Fitting a minibinder to a Bellilinea nucleotidyltransferase

An isoleucine sits on a helix of a nucleotidyltransferase family protein from Bellilinea, with a proline and a leucine nearby. This protein is our target, and its partner is a 63-residue minibinder.

Target sequence: MLPREFETALQTILEQLTGLPEAWALTGSVGMVLQGMPLQVHDIDVQTSPLGAIQIQQRLEGWMVEPVRQVESSFMRSLLGRAVVEGVEVEIIGGVQKRLEGGGWEEPVNVAEHRRRVEWRGLNVPVLVLEYEAEAYRRMGRLEKAEKIRRWLDSTKPLD

Starting binder: MDYKEKYKKLFPKLTPEQKAEVQKAADGFLEYFRKLGGEEEELIEAARGAALYLVLKRLEAQQ

In silico complex, binder last:
């Protein structure tokens, strides 16, 4: 279950993002906990399109601490912003592109293709599906995290 | 909040140096957005709004 401050922050985020035109979903530990994984949570991560990141920043203006900006590593690039809501850090991640082996970049992720909705306190919360998360972590070289997610998925499959 | 309206109201009040800073930041966002597709007009407004916000936050930190 989520700690109380995370539940409060998540409720606020869901209220502020009601009717957002661009597709978005929770990713990271909170998104996985809402799907049933027993994880410790550290922040709330919201993944969306590049335009969605700007829209979310507008909705969360009073809580923003780092404006949306372009960031890049050896493995990926995106837009990234940071807010603090009810004492909980919130990352806004837009237009994730993974680096291609030969140089250059994949098309930005289409969040709508990889999300599902889970019911939480009477609300339908969009989250990135666990199968997608596992593959994403594997591609970023975070093999231990990817395997943890896959073991969870295997352990929850029905037996004959 | 509507970044289009904020931009129209606040941008003319900036100094020439600040306007140049906003335009440079907006060009960077716009180039990034164009590579990702989408509606051109909406991307321009988003880029201008994000650029203005970035510059204004920097100015606040200098105070």
């Amino acid at each position: 279950m989520l700690p109380r401050e995370f539940e409060t922050a998540l409720q606020t985020i869901l209220e502020q993002l009601t009717g957002l035109p661009e597709a978005w979903a929770l990713t990271g530990s909170v998104g996985m906990v809402l799907q049933g994984m027993p994880l410790q949570v550290h922040d709330i991560d919201v993944q969306t399109s590049p335009l969605g990141a700007i829209q979310i920043q507008q909705r969360l203006e009073g809580w923003m601490v780092e404006p949306v900006r372009q960031v890049e590593s050896s493995f990926m690039r995106s837009l990234l912003g940071r807010a603090v809501v009810e004492g909980v850090e919130v990352e806004i991640i837009g237009g994730v592109q993974k680096r291609l082996e030969g140089g250059g970049w994949e098309e930005p992720v289409n969040v709508a293709e990889h999300r599902r909705r889970v019911e939480w306190r009477g609300l339908n919360v969009p989250v990135l599906v666990l199968e997608y998360e596992a593959e994403a972590y594997r591609r970023m070289g975070r093999l231990e995290k990817a395997e943890k997610i896959r073991r969870w998925l295997d352990s929850t499959k029905p037996l004959d | 909040m509507d970044y289009k309206e904020k931009y129209k109201k606040l941008f003319p009040k900036l100094t020439p140096e600040q306007k140049a800073e906003v335009q440079k930041a907006a060009d960077g966002f716009l180039e990034y957005f164009r590579k990702l597709g989408g509606e051109e007009e909406e991307l321009i407004e988003a880029a201008r709004g994000a650029a203005l916000y970035l510059v204004l936050k920097r100015l606040e930190a200098q105070q």

Every structure and effect on binding here is a computed guess, presumably reasonable but not measured. Each step edits the baseline, meaning the best design so far, and edited residues always belong to the binder.

Q: What do Tyr32Trp and Phe33Met do to affinity for the target?

A: They reduce predicted affinity. These edits enlarge one ring on the binder's second helix and swap its neighbour for a flexible chain. Neither this variant nor the start docks convincingly, so contacts cannot explain the drop.

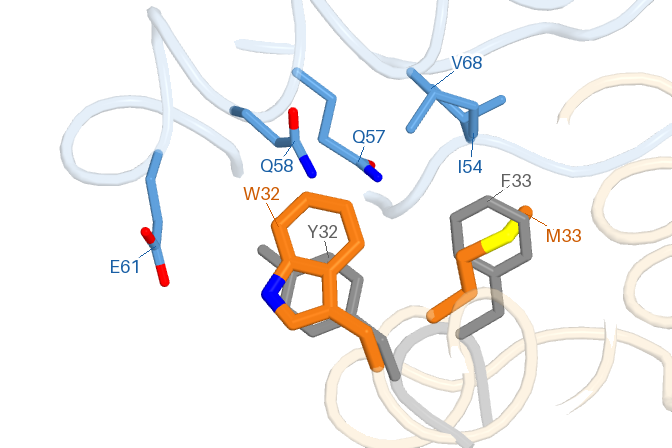
Tyr32Trp and Phe33Met near target Ile54, Gln57 and Val68, with old side chains gray, new ones orange and target residues blue. Throughout, dashed lines are the polar contacts of just the one model drawn; only those that persist from model to model count as bonds in the text.

Q: Would Ala46Trp and Ala50Ile leave binding unaffected?

A: No, binding is predicted to drop. Both add hydrophobic bulk to the third helix, but the binder's placement remains too uncertain to say why that hurts. The start is still the baseline.

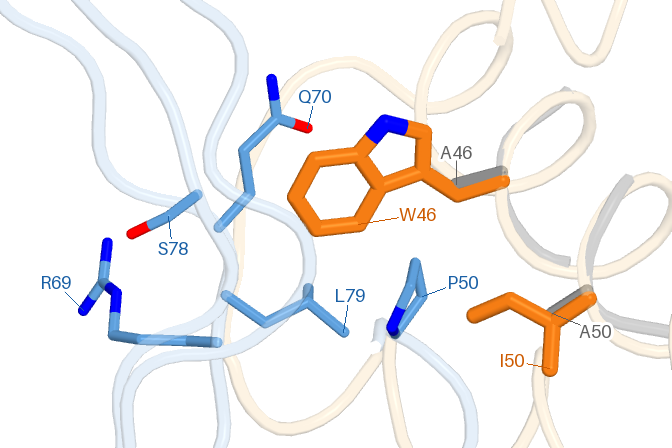
Ala46Trp and Ala50Ile with target Pro50, Gln70 and Leu79.

Q: Do Lys6Arg and Phe29Tyr weaken or strengthen the association?

A: They strengthen it in the model, and both are kept. The binder now has a definite placement. Arg6, on its first helix, forms a salt bridge with target Glu61. Tyr29, on the second, lies against target Ile54, Val68 and Leu79 and hydrogen bonds to the Val68 backbone, which a phenylalanine side chain cannot do. Either edit, or both, could be responsible.

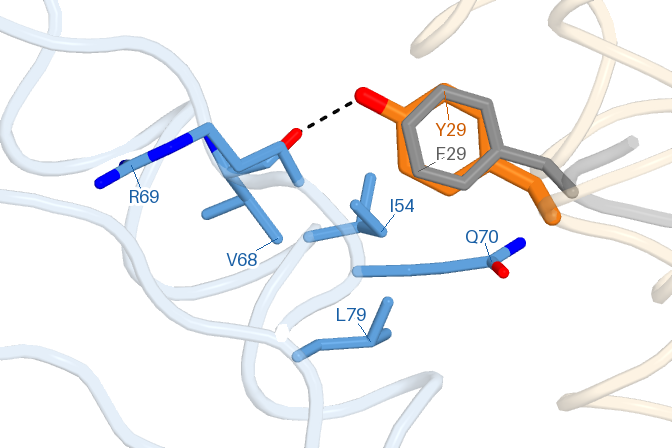
Phe29Tyr with target Ile54, Val68 and Leu79.

Q: How does Ala46Ile alter the interaction?

A: The predicted interaction is enhanced, and Ile46 joins the baseline. Alanine only grazes target Leu51 and Ile54, whereas isoleucine rests against both, probably burying more hydrophobic surface. Binder Leu43 also reaches target Leu51, and binder Tyr32 meets target Gly95.

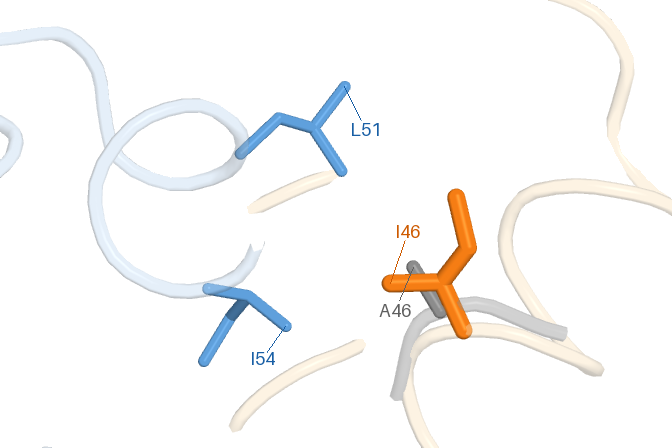
Ala46Ile with target Leu51 and Ile54.

Q: What happens to affinity with Arg6Lys and Ile46Ala?

A: Predicted affinity falls sharply. These reversals remove the arginine paired with target Glu61 and the isoleucine covering target Leu51 and Ile54, and the binder no longer docks reliably. Tyr29, the only remaining change from the start, seems insufficient alone.

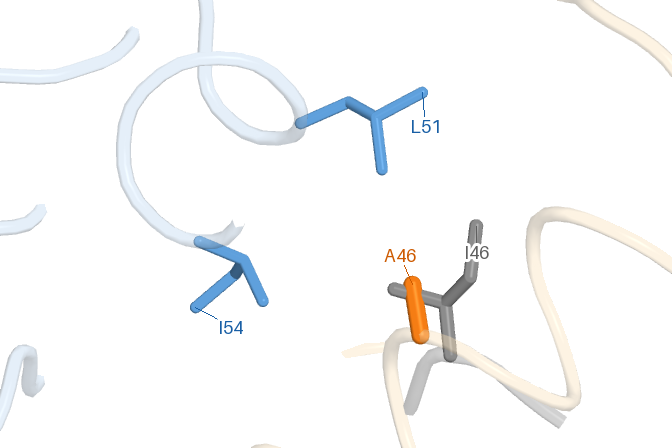
Ile46Ala with target Leu51 and Ile54.

Q: Is binding indifferent to Arg6Glu and Phe33Met?

A: No, a large drop is predicted. Glu6 loses the salt bridge to target Glu61, whose charge it now shares. Met33 keeps phenylalanine's contacts with target Leu51 and Ile54 but misses Pro50. Binder Leu43 leaves target Leu51, while the backbone of binder Met1 gains a hydrogen bond to target Glu61. Both charge and packing may contribute.

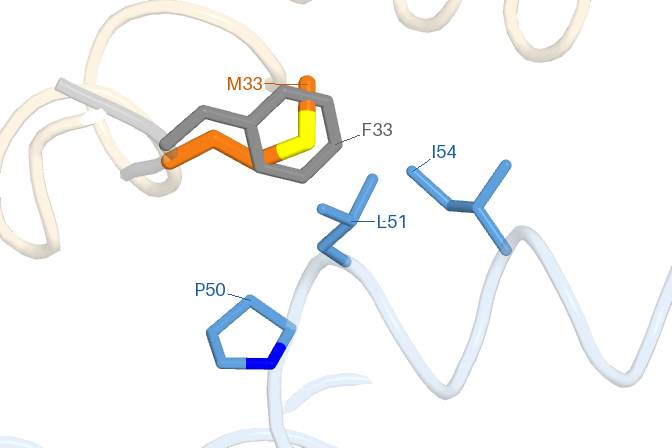
Phe33Met with target Pro50, Leu51 and Ile54.

Q: Does Tyr29Gln loosen or tighten the association?

A: It greatly loosens the modelled association. Tyrosine touches target Leu79 and bonds to the Val68 backbone. Glutamine bonds to the target's Gln70 backbone instead, and the binder sits differently. A polar group apparently cannot stand in for the ring.

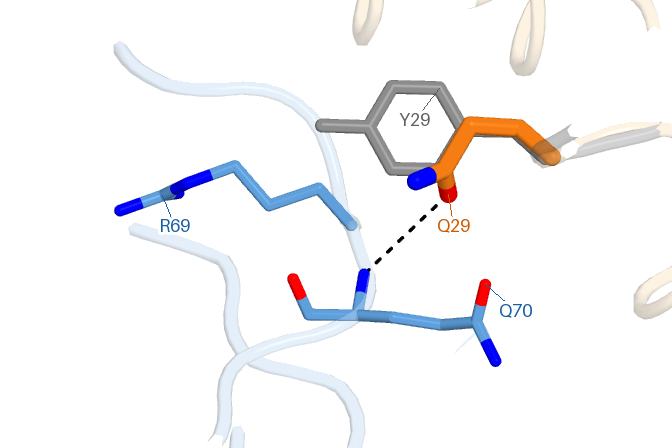
Tyr29Gln with target Arg69 and Gln70.

Q: How do Phe33Tyr and Leu43Met change the interaction?

A: The computed interaction is much diminished, with no dependable placement. In the baseline, Phe33 covers target Pro50, Leu51 and Ile54, and Leu43 meets that same leucine from the third helix. A hydroxyl may suit this greasy patch poorly, though the methionine could also matter.

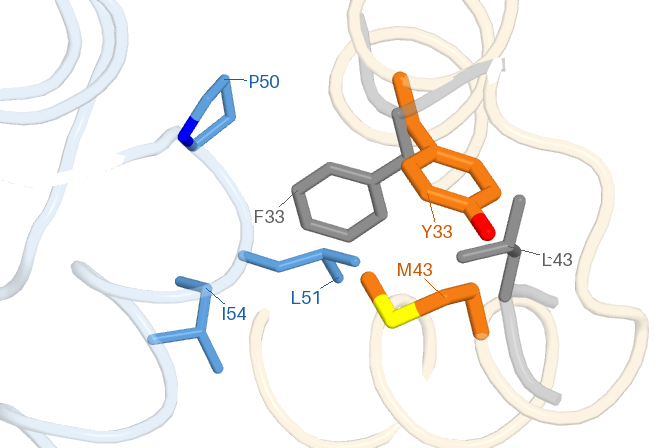
Phe33Tyr and Leu43Met with target Pro50, Leu51 and Ile54.

Q: What do Phe33Ile and Ala50Leu do to affinity?

A: They cut predicted affinity severely and leave the docking uncertain. Both original residues touch target Ile54. Trading a flat ring for a branched chain while enlarging the alanine may spoil the fit around it.

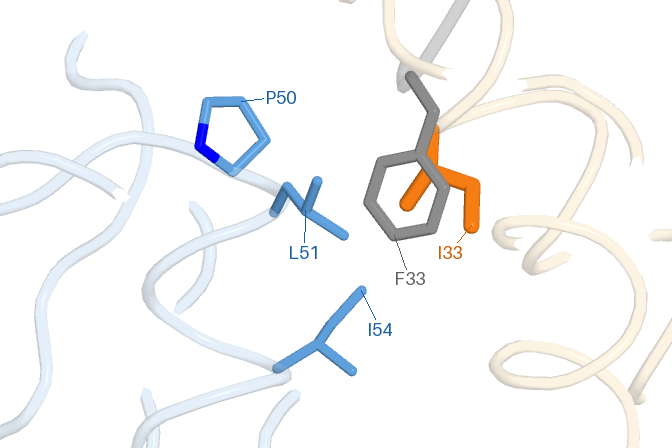
Phe33Ile with target Pro50, Leu51 and Ile54.

Q: Would binding stay the same with Gly37Pro?

A: No, it is predicted to rise, and Pro37 is carried forward. Neither residue makes lasting contact with the target, so proline may act by stiffening the loop between the second and third helices. Binder Tyr32 gains a hydrogen bond to the target's Ser78 backbone, and binder Lys35 no longer sits near the like charge of target Arg77, although binder Leu36 loses contact with target Pro50.

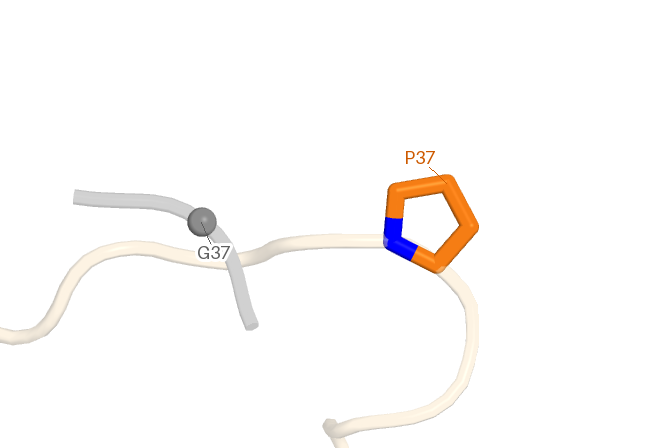
Gly37Pro, with no target residue close enough to draw.

Q: Do Tyr32Phe and Tyr53His weaken or strengthen the association?

A: They strengthen the predicted association, and both enter the baseline. Phe32 stays against target Pro50, Gln70, Arg77, Ser78 and Leu79, giving up the Ser78 hydrogen bond. On the third helix, Tyr53 leans on target Gln57, Glu61 and Pro67, whereas histidine just brushes Gln57 and Pro67.

Binder Glu31 gains packing and a salt bridge with target Arg77, while binder Arg6 loses its bridge and Tyr29 leaves target Ile54. This mixed exchange singles out neither edit.

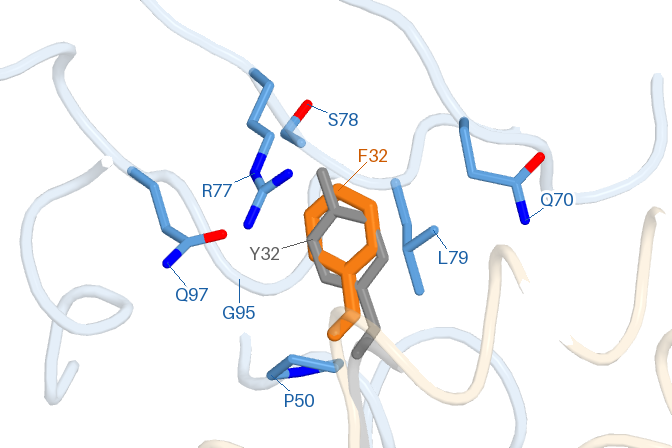
Tyr32Phe with target Pro50, Gln70, Arg77, Ser78 and Leu79.

Q: How do Tyr29Phe and Ala50Gly alter the interaction?

A: The modelled interaction is diminished. Phe29 loses the backbone hydrogen bond but touches target Ile54, Val68, Arg69, Gln70 and Leu79. Gly50 hardly reaches target Ile54, where alanine's methyl group rests, and glycine also tends to destabilize helices. This step alone cannot apportion the loss.

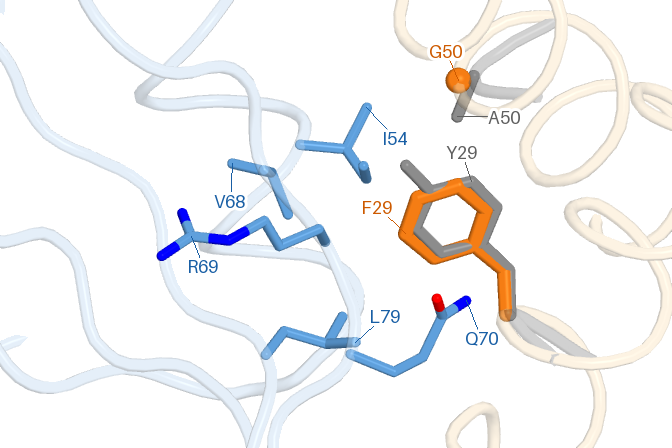
Tyr29Phe and Ala50Gly with target Ile54, Val68 and Leu79.

Q: What does Ala50Lys do to affinity?

A: It lowers predicted affinity steeply, and no clear binding arrangement survives. A long, charged side chain replaces the methyl group against target Ile54, plausibly a poor match for a close hydrophobic contact.

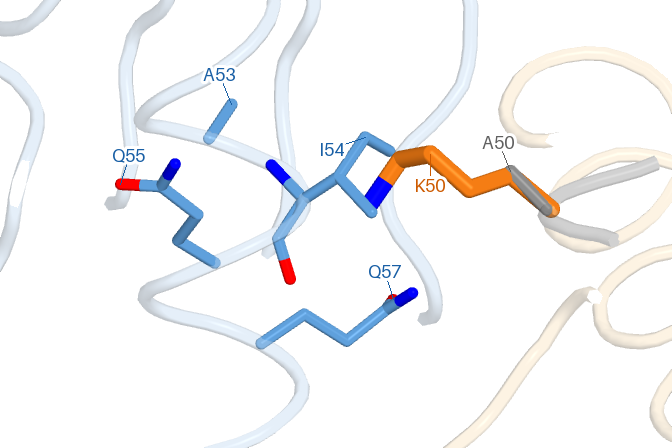
Ala50Lys with target Ala53, Ile54, Gln55 and Gln57.

Q: Is binding unaffected by Tyr29Trp and His53Tyr?

A: No, it is expected to fall a long way, and the placement becomes unreliable. Earlier baselines accommodate Tyr53, so suspicion falls on tryptophan, which may not fit tyrosine's spot by target Val68 and Leu79. The paired edits leave that unproven.

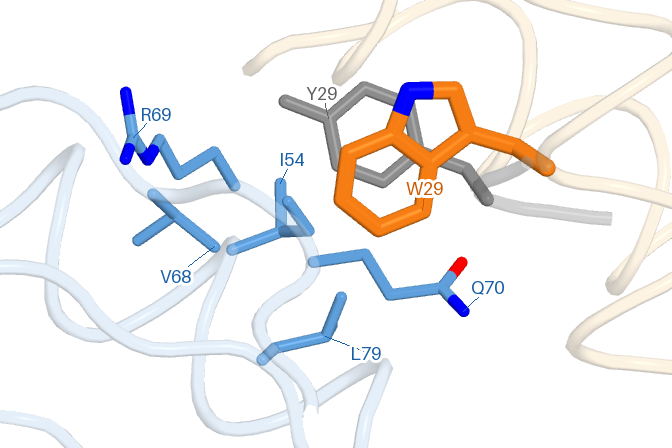
Tyr29Trp with target Ile54, Val68 and Leu79.

Q: Does Gly28Asn loosen or tighten the association?

A: Neither, by prediction, so the baseline stands. Both residues only skim target Gln70 from the second helix, suggesting a peripheral position. Binder Tyr29 regains contact with target Ile54 without evident benefit.

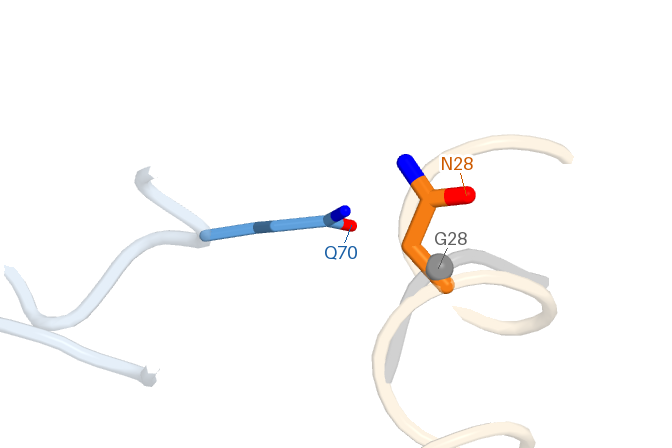
Gly28Asn with target Gln70.

Q: How do Glu31Lys and Leu43Met change the interaction?

A: The predicted interaction is about the same, and neither is kept. Lys31 trades the salt bridge with target Arg77 for a nearby like charge, but hydrogen bonds to target Gln70. Met43 touches target Leu51 more faintly than leucine does, while binder Tyr29 adds packing against target Ile54 and Val68. Gains and losses may cancel.

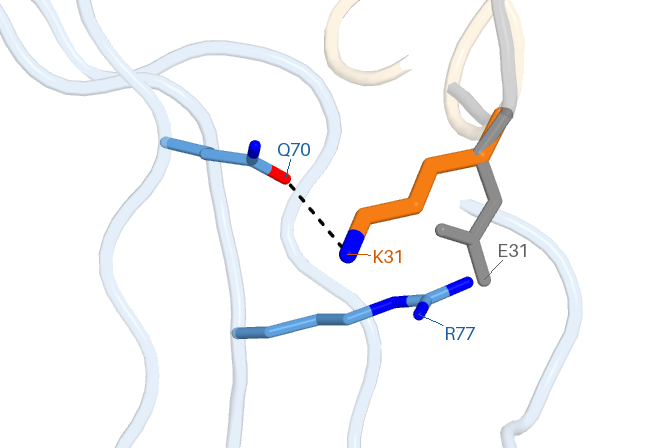
Glu31Lys with target Gln70 and Arg77.

Q: What does Tyr29Phe alone do to affinity?

A: Predicted affinity hardly moves, and Tyr29 stays. Phenylalanine loses the hydrogen bond but sits against target Val68 and Leu79, so the ring seems to matter more than the hydroxyl. This points to Ala50Gly as the likelier cause of their earlier joint loss.

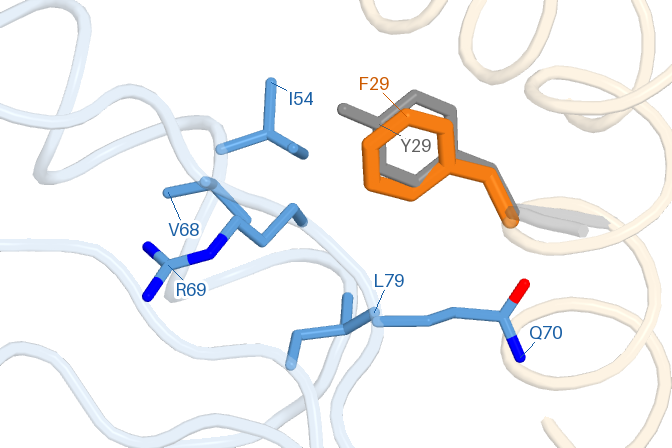
Tyr29Phe with target Ile54, Val68 and Leu79.

Q: Would Phe32Ala and Ile46Val leave binding unchanged?

A: No, computed binding drops heavily. Ala32 retains target Pro50 but loses Gln70, Arg77, Ser78 and Leu79, and binder Glu31 stops packing against target Arg77. Val46 still meets target Leu51 and also Ile54, making the missing ring the likelier cause.

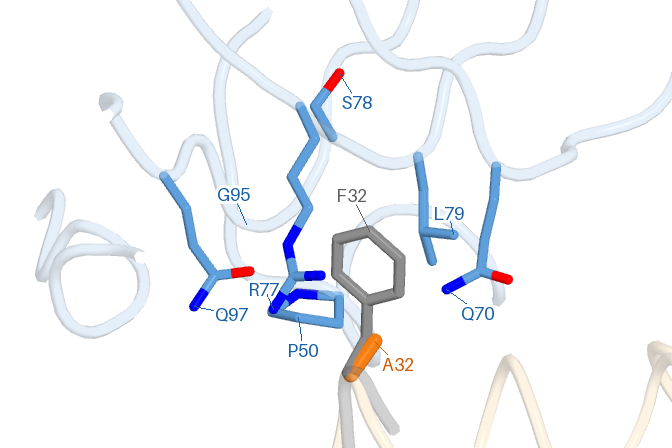
Phe32Ala with target Pro50, Gln70, Arg77, Ser78 and Leu79.

Q: Does Ala50Trp weaken or strengthen the association?

A: It weakens the predicted association. Tryptophan keeps target Ile54 and reaches Gln57 and Gln58, but seems to displace binder Tyr3. That tyrosine loses its packing on target Ile54 and its hydrogen bond to Gln57, bonding to target Glu61 instead. A larger side chain can gain contacts at a neighbour's expense.

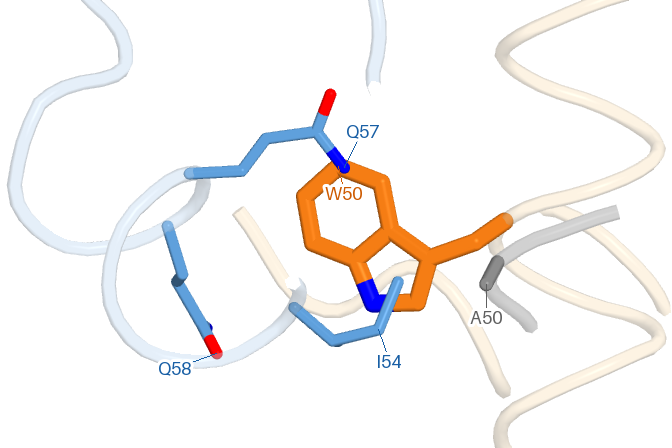
Ala50Trp with target Ile54, Gln57 and Gln58.

The best design carries Lys6Arg, Phe29Tyr, Tyr32Phe, Gly37Pro, Ala46Ile and Tyr53His. It is predicted to bind far better than the start, with a confidently modelled interface.

Final binder: MDYKERYKKLFPKLTPEQKAEVQKAADGYLEFFRKLPGEEEELIEIARGAALHLVLKRLEAQQ

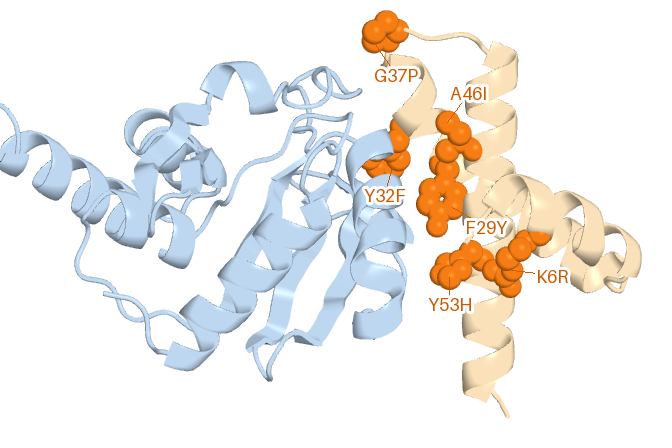
The final complex, with the target pale blue, the binder pale orange and side chains that differ from the start as orange spheres.

The predictions favor hydrophobic cover for target Pro50, Leu51 and Ile54, supplied by binder Phe33, Leu36, Leu43, Ile46 and Ala50. Beside target Leu79, they favor tyrosine or phenylalanine at binder position 29 and an aromatic ring at 32, with proline in the loop at 37. Around this core, binder Tyr3 meets target Ile54, Gln57 and Gln58, and binder Leu54 and Lys57 rest on target Pro67. Individual salt bridges appear negotiable.

The predictions argue against glutamine at binder position 29 and lysine or tryptophan at 50, where no replacement improves on alanine. Less certainly, since these come from paired edits, they also discourage tryptophan at 29, glycine at 50, removing the ring at 32 and replacing Phe33.